Antibody variants against a pyridoxamine 5'-phosphate oxidase family protein

The target was a pyridoxamine 5'-phosphate oxidase family protein from Intrasporangiaceae.

Target sequence: MSVKVELSELGEAMGHHDYAFLVCLGEERPHVLGVRPRLDGDRLLVDRIGSTATRLVGEHRGVTFVFPPREAGDRSLLVDGTVTDIGDGELVVTPEGAVLHRPA

Starting Fv, numbered sequentially along each chain: VH: EVQLVQSGAEVKKPGASVKVSCKASGYTFTDYAIHWVRQAPGQGLEWIGGIAPKTGLLFYRRKFQGRVTMTADTSTSTVYMELSSLRSEDTAVYYCARLVNKGSFEAYWGQGTLVTVSS VL: DVQVTQSPSSLSASVGDRVTITCRSSESLKDEDGDDRLSWYLHKPGKAPQLLIYEASNRASGVPDRFSGSGSGTDFTLTISSLQPEDFATYYCQQYLFLPSTFGQGTKVEIK

In silico complex, binder last:
Amino acid sequence: MSVKVELSELGEAMGHHDYAFLVCLGEERPHVLGVRPRLDGDRLLVDRIGSTATRLVGEHRGVTFVFPPREAGDRSLLVDGTVTDIGDGELVVTPEGAVLHRPA
Amino acid sequence: EVQLVQSGAEVKKPGASVKVSCKASGYTFTDYAIHWVRQAPGQGLEWIGGIAPKTGLLFYRRKFQGRVTMTADTSTSTVYMELSSLRSEDTAVYYCARLVNKGSFEAYWGQGTLVTVSS
Amino acid sequence: DVQVTQSPSSLSASVGDRVTITCRSSESLKDEDGDDRLSWYLHKPGKAPQLLIYEASNRASGVPDRFSGSGSGTDFTLTISSLQPEDFATYYCQQYLFLPSTFGQGTKVEIK
């Protein structure tokens, strides 16, 4: 069951989580890597992504962040976004939607 | 035959902007990123950044953040690089290039564009 | 940023000499498939750079076999087995695994 998070409340929602997984569209399966994104204004920033993630986002800019819960019973935070640029290996993502998710 | 043809030399004053074009031919324009590399007088090669024309994704050296932008026009197979707030140390020959990467083992360079920034 | 450092900065040599240039990376340039993301370029004033070697050891199309690349991980070498008159130029290594992509400072090969 998913509960919508307004993008204006994204910073508050992220404050309940320690890290995320970045999910990129892959060739046969998703490419997934652990990240510590930060919110700067209306953009998510991810430091020092690897060459595989760089290549994949160059082919398809849509990505998802999955923030696991800190505690059993808490919800995950899922954030969809579009990669806009990469500065010195720092990925810049515009968030497009966010939800709190509990396993079915 | 793959070709990258750049716009002509530019003379600019400090504080101005310059926009250099790079027209690609002989290959599928959207399949490959276009990079920009410069060489100032007496200096080595310096990578500036690039653009993936398929998606518009920009990637750049952070020292140019806020001063460099790139665009791609798929209808004309042309990439543009614009550098603003020019300083004398931006005097260089600017190259566009299709560089090697995974699965792509050929490199092609434009002829270079001299940008001179002087008072 | 991943730094690549060349040695020497310059050298003097004669036609027919064996020339060796090294490139050291501050981090391993080996990707997840085991390929080293390092290229070598030749550059002459007034001309565009010319690719010599990609993935550390593969000669680019049309490059004479006197040019060879070796090494892996952080340490790489370009060798010219018998220097020709057209080989007097500046040589650059470039890492293309990490952003920003970086070039070495260059090695100028001059006629003795």
């Amino acid at each position: 069951m998913s509960v919508k998070v307004e993008l204006s409340e994204l910073g508050e929602a992220m404050g309940h989580h320690d890290y995320a997984f970045l999910v990129c569209l892959g060739e046969e399966r998703p490419h997934v890597l652990g990240v510590r994104p930060r919110l700067d204004g209306d953009r998510l920033l991810v430091d020092r992504i690897g060459s595989t993630a760089t290549r994949l986002v160059g082919e398809h800019r849509g990505v998802t962040f999955v923030f696991p819960p800190r505690e059993a019973g808490d919800r995950s935070l899922l954030v969809d976004g579009t990669v806009t640029d990469i500065g010195d290996g720092e990925l810049v993502v515009t968030p497009e939607g966010a939800v709190l998710h509990r396993p079915a | 035959e793959v070709q990258l043809v750049q716009s002509g030399a530019e003379v600019k004053k400090p504080g101005a902007s310059v926009k250099v074009s790079c027209k690609a031919s002989g290959y599928t324009f959207t399949d490959y990123a276009i990079h920009w590399v410069r060489q100032a007088p007496g200096q080595g090669l310096e990578w500036i950044g690039g653009i993936a024309p398929k998606t518009g994704l920009l990637f750049y050296r952070r020292k140019f953040q806020g001063r460099v932008t790139m665009t791609a026009d798929t209808s004309t197979s042309t990439v543009y690089m614009e550098l603003s707030s020019l300083r004398s140390e931006d005097t260089a020959v600017y190259y566009c290039a299709r560089l090697v990467n995974k699965g792509s083992f050929e490199a092609y360079w434009g002829q270079g564009t001299l940008v001179t920034v002087s008072s | 940023d991943v730094q690549v450092t060349q040695s020497p900065s310059s050298l003097s040599a004669s036609v027919g000499d064996r020339v060796t240039i090294t490139c050291r990376s501050s981090e391993s340039l080996k990707d997840e498939d085991g390929d080293d993301r390092l290229s070598w370029y030749l550059h002459k004033p007034g001309k565009a750079p010319q690719l010599l070697i990609y993935e550390a050891s593969n000669r680019a199309s049309g490059v004479p076999d006197r040019f060879s690349g070796s090494g892996s991980g952080t340490d790489f070498t370009l060798t010219i087995s018998s220097l020709q008159p057209e080989d007097f130029a500046t040589y650059y290594c470039q890492q293309y695994l990490f952003l920003p992509s970086t070039f070495g400072q260059g090695t100028k090969v001059e006629i003795k």

All structures and effects described here were predicted by a model, and none was tested by experiment.

Step 1. VH T55D was predicted to destabilize the complex severely. In CDR-H2, the threonine had hydrogen-bonded to the backbone of target G58 and rested against target G58, E59 and R61. The variant could not be positioned reliably, so repulsion between aspartate and target E59 was only a possible explanation.

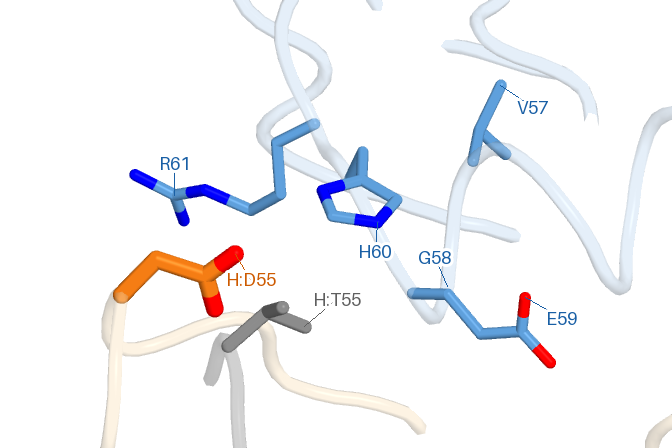
VH T55D beside target V57 to R61, with the old side chain gray, the new one orange and target residues blue. In every panel, a dashed line is a polar contact in that particular model; some don't hold up in repeat predictions, and the text doesn't count them.

Step 2. VL E27D left the modelled interaction about as strong as before and was not kept. Both acids at this CDR-L1 position formed a salt bridge with target R48, suggesting that charge mattered more than side-chain length.

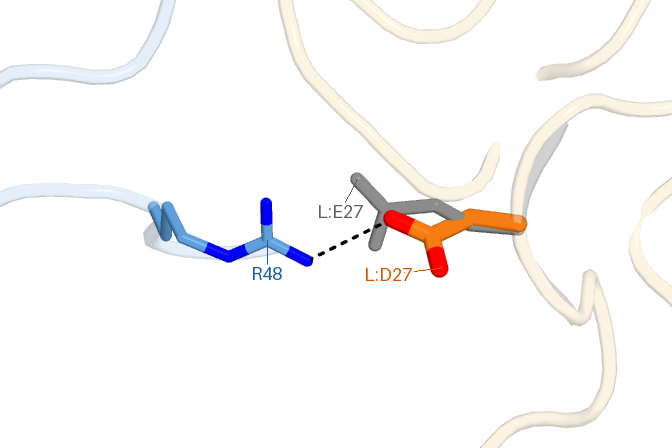
VL E27D with target R48, the old binder superimposed on the new pose.

Step 3. VL E27W came out behind in the prediction. Tryptophan could not supply the salt bridge to target R48, and the model found no dependable binding geometry. Together with the tolerated aspartate, this pointed to a preference for an acid here.

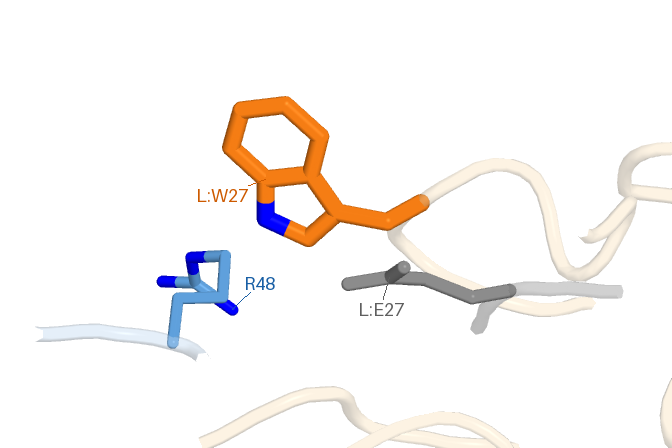
VL E27W next to target R48.

Step 4. With VH L57Y, the modelled interaction got much weaker. This CDR-H2 leucine had lain against target V57, G58 and D85. A large, rigid ring may have fitted that surface poorly, although the variant's placement was too uncertain to tell.

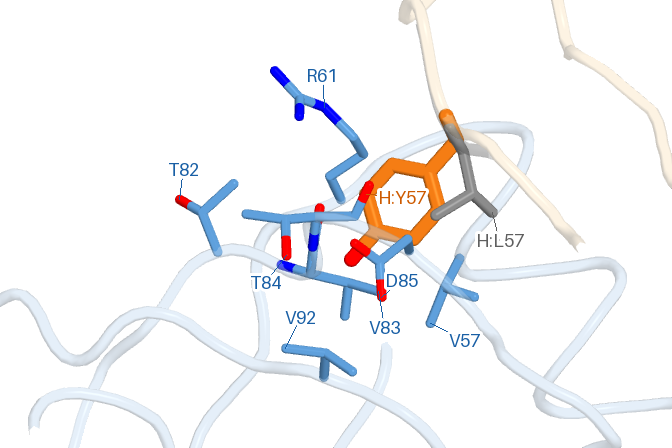
VH L57Y overlaid on the earlier design's pose, with target V57, R61, T82 to D85 and V92.

Step 5. VH L58T, also in CDR-H2, was expected to be a far weaker binder. The leucine had shared a backbone hydrogen bond with target I86, while the variant gave no trustworthy arrangement. Threonine has the same backbone groups, so that contact alone did not explain the loss.

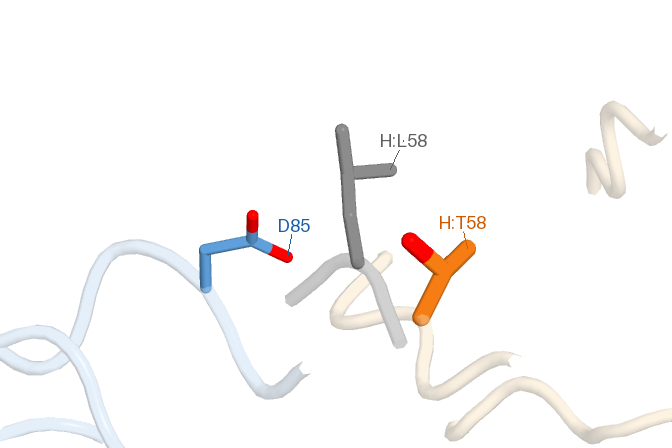
VH L58T near target D85.

Step 6. VL R37L was predicted to stabilize the complex and became the running best. The CDR-L1 arginine had made no consistent contact, and leucine only grazed target S51. Elsewhere, the backbone of VH G56 gained a hydrogen bond to target R61. With so little direct contact, the benefit may have been indirect, perhaps from removing a charge at the edge of the interface.

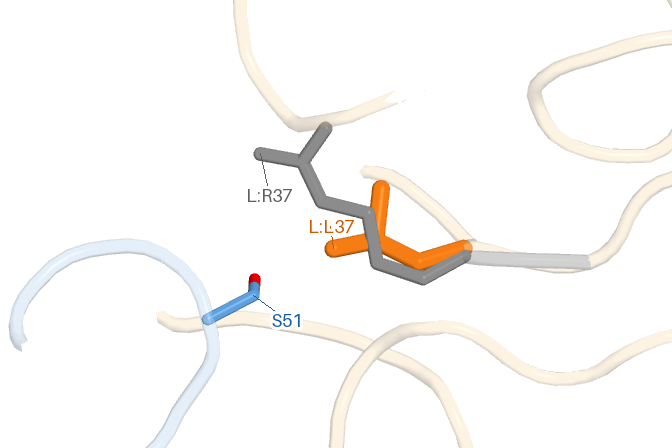
VL R37L with target S51, the old binder superimposed on the new pose.

Step 7. VL P100A, in CDR-L3, fell behind the running best in the prediction. Alanine touched target D88 as proline had, and VH R61 gained a salt bridge to that aspartate, but VL L99 lost its packing against target G89. The proline ring may have held the loop in a shape that suited its neighbor.

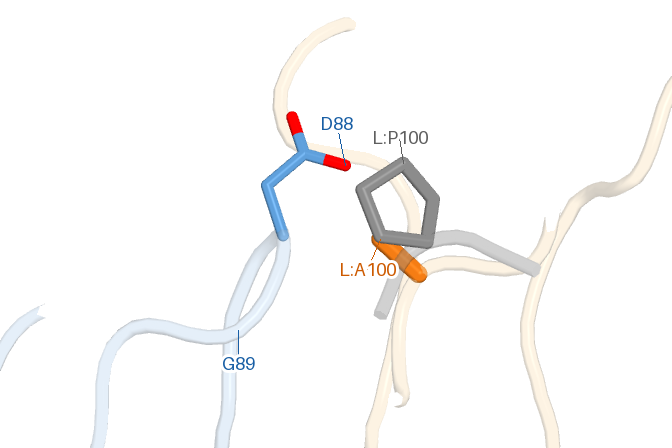
VL P100A beside target D88 and G89.

Step 8. VH K54N made the modelled interaction much weaker. The CDR-H2 lysine had leaned on target E59, whereas the shorter asparagine only brushed target G58 and E59. Lysine's reach probably mattered, and its positive charge may have suited the nearby acid even without a salt bridge.

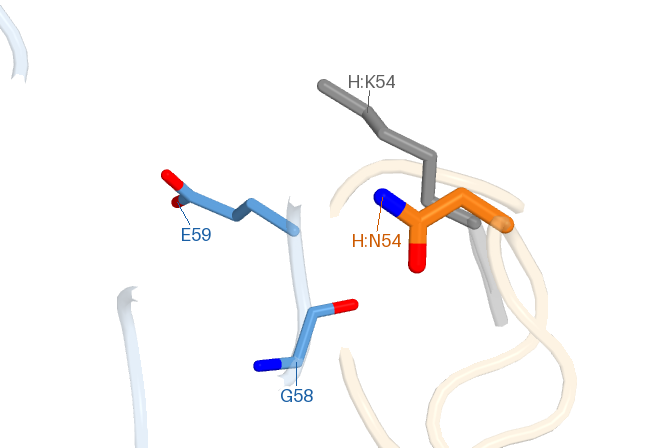
VH K54N beside target G58 and E59.

Step 9. VH L57Q came out far behind in the prediction. In the running best, leucine nestled among target V57, G58, R61, D85 and I86, but the glutamine variant could not be placed with confidence. As tyrosine had also fared badly, the site seemed to prefer a nonpolar side chain of moderate size.

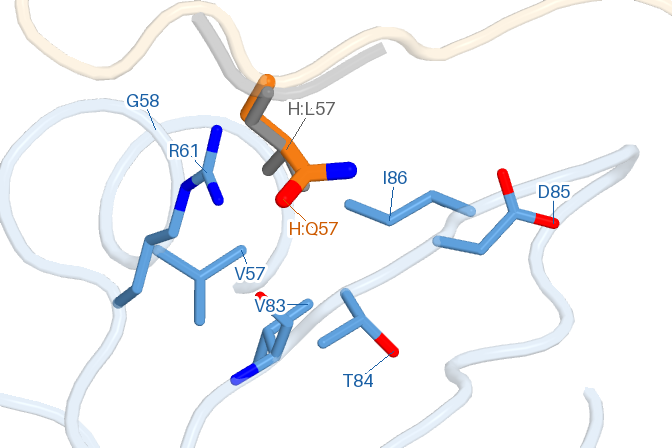
VH L57Q with target V57, G58, R61 and V83 to I86.

Step 10. VH G103K was expected to be a stronger binder and was carried forward with VL R37L. The CDR-H3 glycine had lacked any steady contact, while lysine lay against target R55 despite their like charges. The new packing may have outweighed the repulsion. The contacts explained the gain only partly, since VH G56 lost its hydrogen bond to target R61, VH L57 its packing against target I86, and VL L99 its packing against target G89.

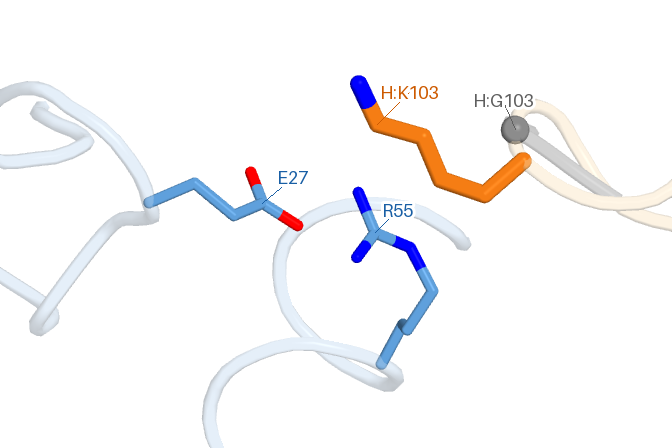
VH G103K with target E27 and R55.

Step 11. VH K103R came out about level in the prediction, so lysine stayed. Arginine kept both the packing and the like-charge approach to target R55, and added a salt bridge to target E27. That extra pairing brought no clear benefit, perhaps because it replaced favorable interactions with water.

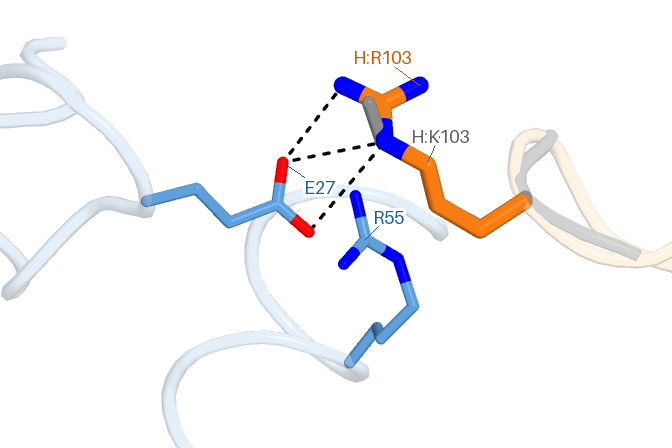
VH K103R with target E27 and R55.

Step 12. The modelled interaction got weaker with VH T55N. Asparagine hydrogen-bonded to the backbones of target V57 and G58, and its own backbone bonded to target R61. However, it gave up threonine's packing against target E59, and VH L57 no longer rested on target R61. Close fit apparently counted for more than added hydrogen bonds.

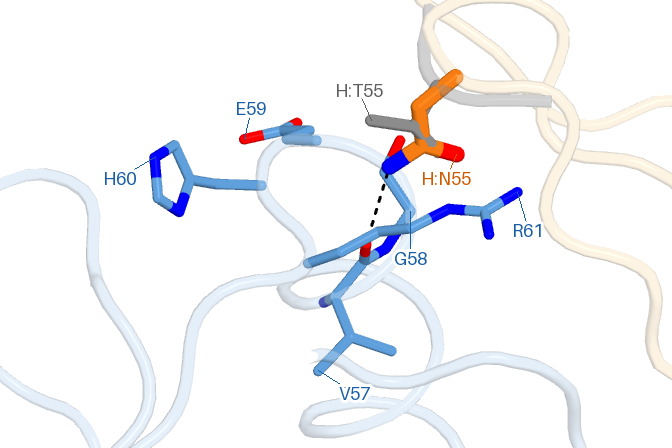
VH T55N beside target V57 to R61.

Step 13. VL F98L came out ahead in the prediction and joined the running best. In CDR-L3, phenylalanine had scarcely reached target R48, whereas leucine settled against it. The backbone hydrogen bond from VH G56 to target R61 also returned. The smaller aliphatic side chain may have fitted alongside the arginine more easily than a flat ring.

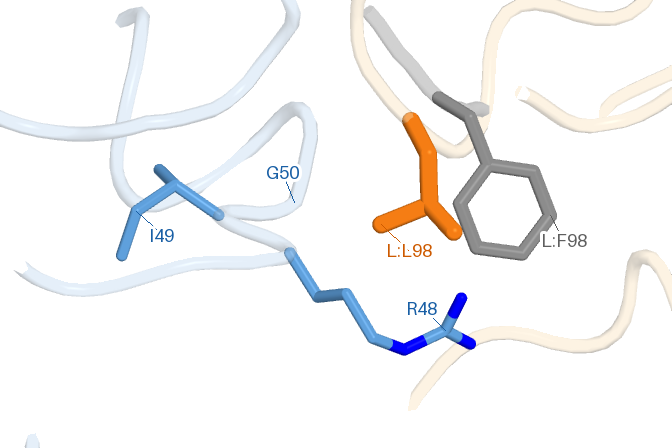
VL F98L beside target R48, I49 and G50.

Step 14. VH A52L was predicted to destabilize the complex greatly. Leucine still touched target G58, but its CDR-H2 neighbors suffered: VH K54 lost its packing against target E59, VH G56 its hydrogen bond to target R61, and VH L57 its contact with target V83. The added bulk probably displaced the loop, and a new salt bridge from VH K103 to target E27 did not compensate.

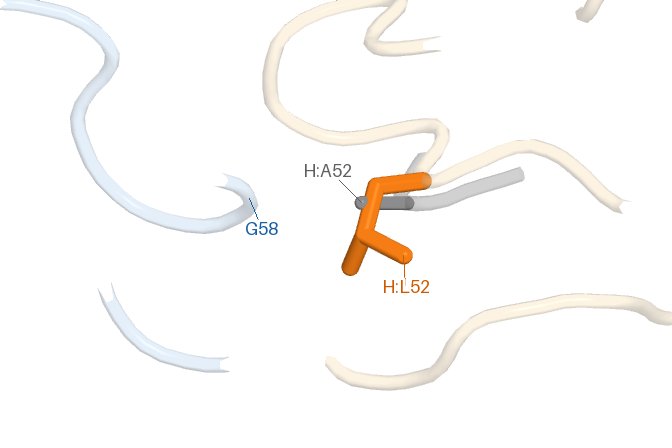
VH A52L next to target G58.

Step 15. VH T55Y was expected to be a much weaker binder. Tyrosine kept only the packing against target R61, losing threonine's hydrogen bonds and its fit against target G58 and E59. VH G56, L57 and Y60 also lost contacts with target R61, V83 and D85, respectively. Although VL E32 gained packing and a hydrogen bond with target H31, the ring seemed too bulky for its site.

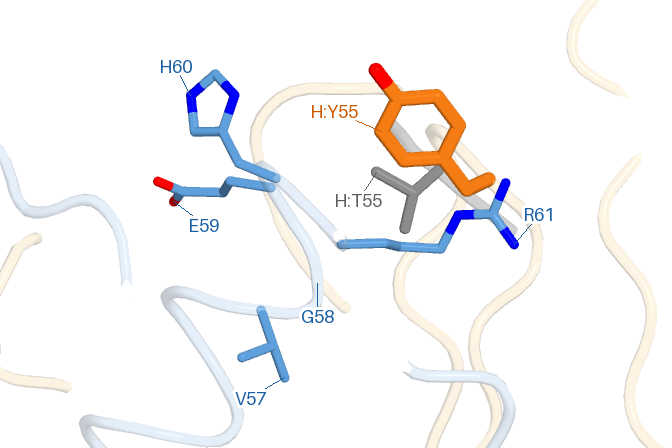
VH T55Y beside target V57 to R61.

Step 16. VH T55H fell far behind in the prediction. Histidine still lay against target E59 and R61, but it lost contact with target G58 and hydrogen-bonded to the backbone of E59 instead. The backbones of VH residues 55 and 56 both lost their bonds to target R61. Like the other replacements here, it apparently could not reproduce threonine's combination of compact shape and hydrogen bonding.

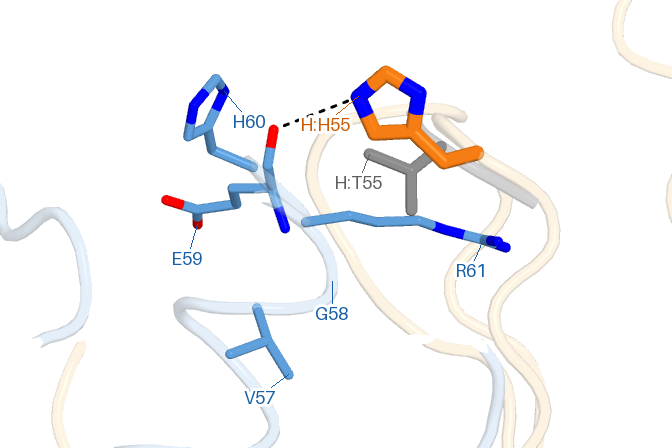
VH T55H beside target V57 to R61.

The best design overall came from step 13 and carried VH G103K with VL R37L/F98L. It was predicted to be a far stronger binder than the start, with moderate confidence in the modelled interface.

Final Fv: VH: EVQLVQSGAEVKKPGASVKVSCKASGYTFTDYAIHWVRQAPGQGLEWIGGIAPKTGLLFYRRKFQGRVTMTADTSTSTVYMELSSLRSEDTAVYYCARLVNKKSFEAYWGQGTLVTVSS VL: DVQVTQSPSSLSASVGDRVTITCRSSESLKDEDGDDLLSWYLHKPGKAPQLLIYEASNRASGVPDRFSGSGSGTDFTLTISSLQPEDFATYYCQQYLLLPSTFGQGTKVEIK

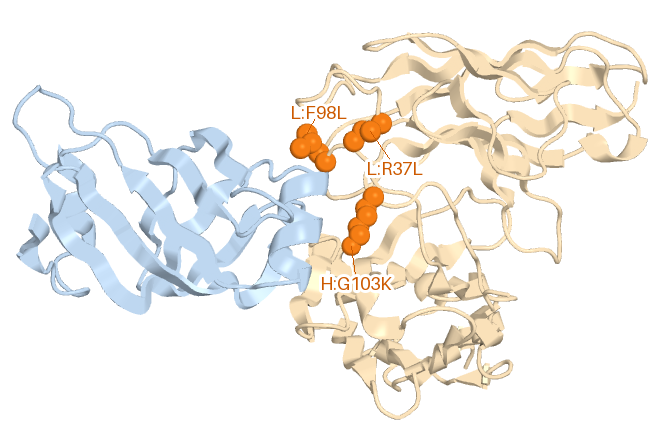
The whole final complex, with the target pale blue, the binder pale orange and the side chains of VH G103K and VL R37L/F98L as orange spheres.

The predictions favored an interface built on CDR-H2, fitted closely against target V57 to R61 and V83 to I86. In VH, this meant a small residue at 52, lysine at 54, threonine at 55 and leucines at 57 and 58. VH F59, Y60 and R62 extended the contact along target D85 to E90, although their preferences were not tested. At VH 103, lysine and arginine served about equally against target R55.

In VL, the predictions favored an acid at 27 and leucine at 98, both facing target R48, along with leucine over arginine at 37 and proline at 100 against target D88. They argued against bulk at VH 52, rings at VH 55 or 57, aspartate or asparagine at VH 55, a shorter neutral side chain at VH 54, polar replacements for the CDR-H2 leucines, and giving up close packing for an extra hydrogen bond or salt bridge.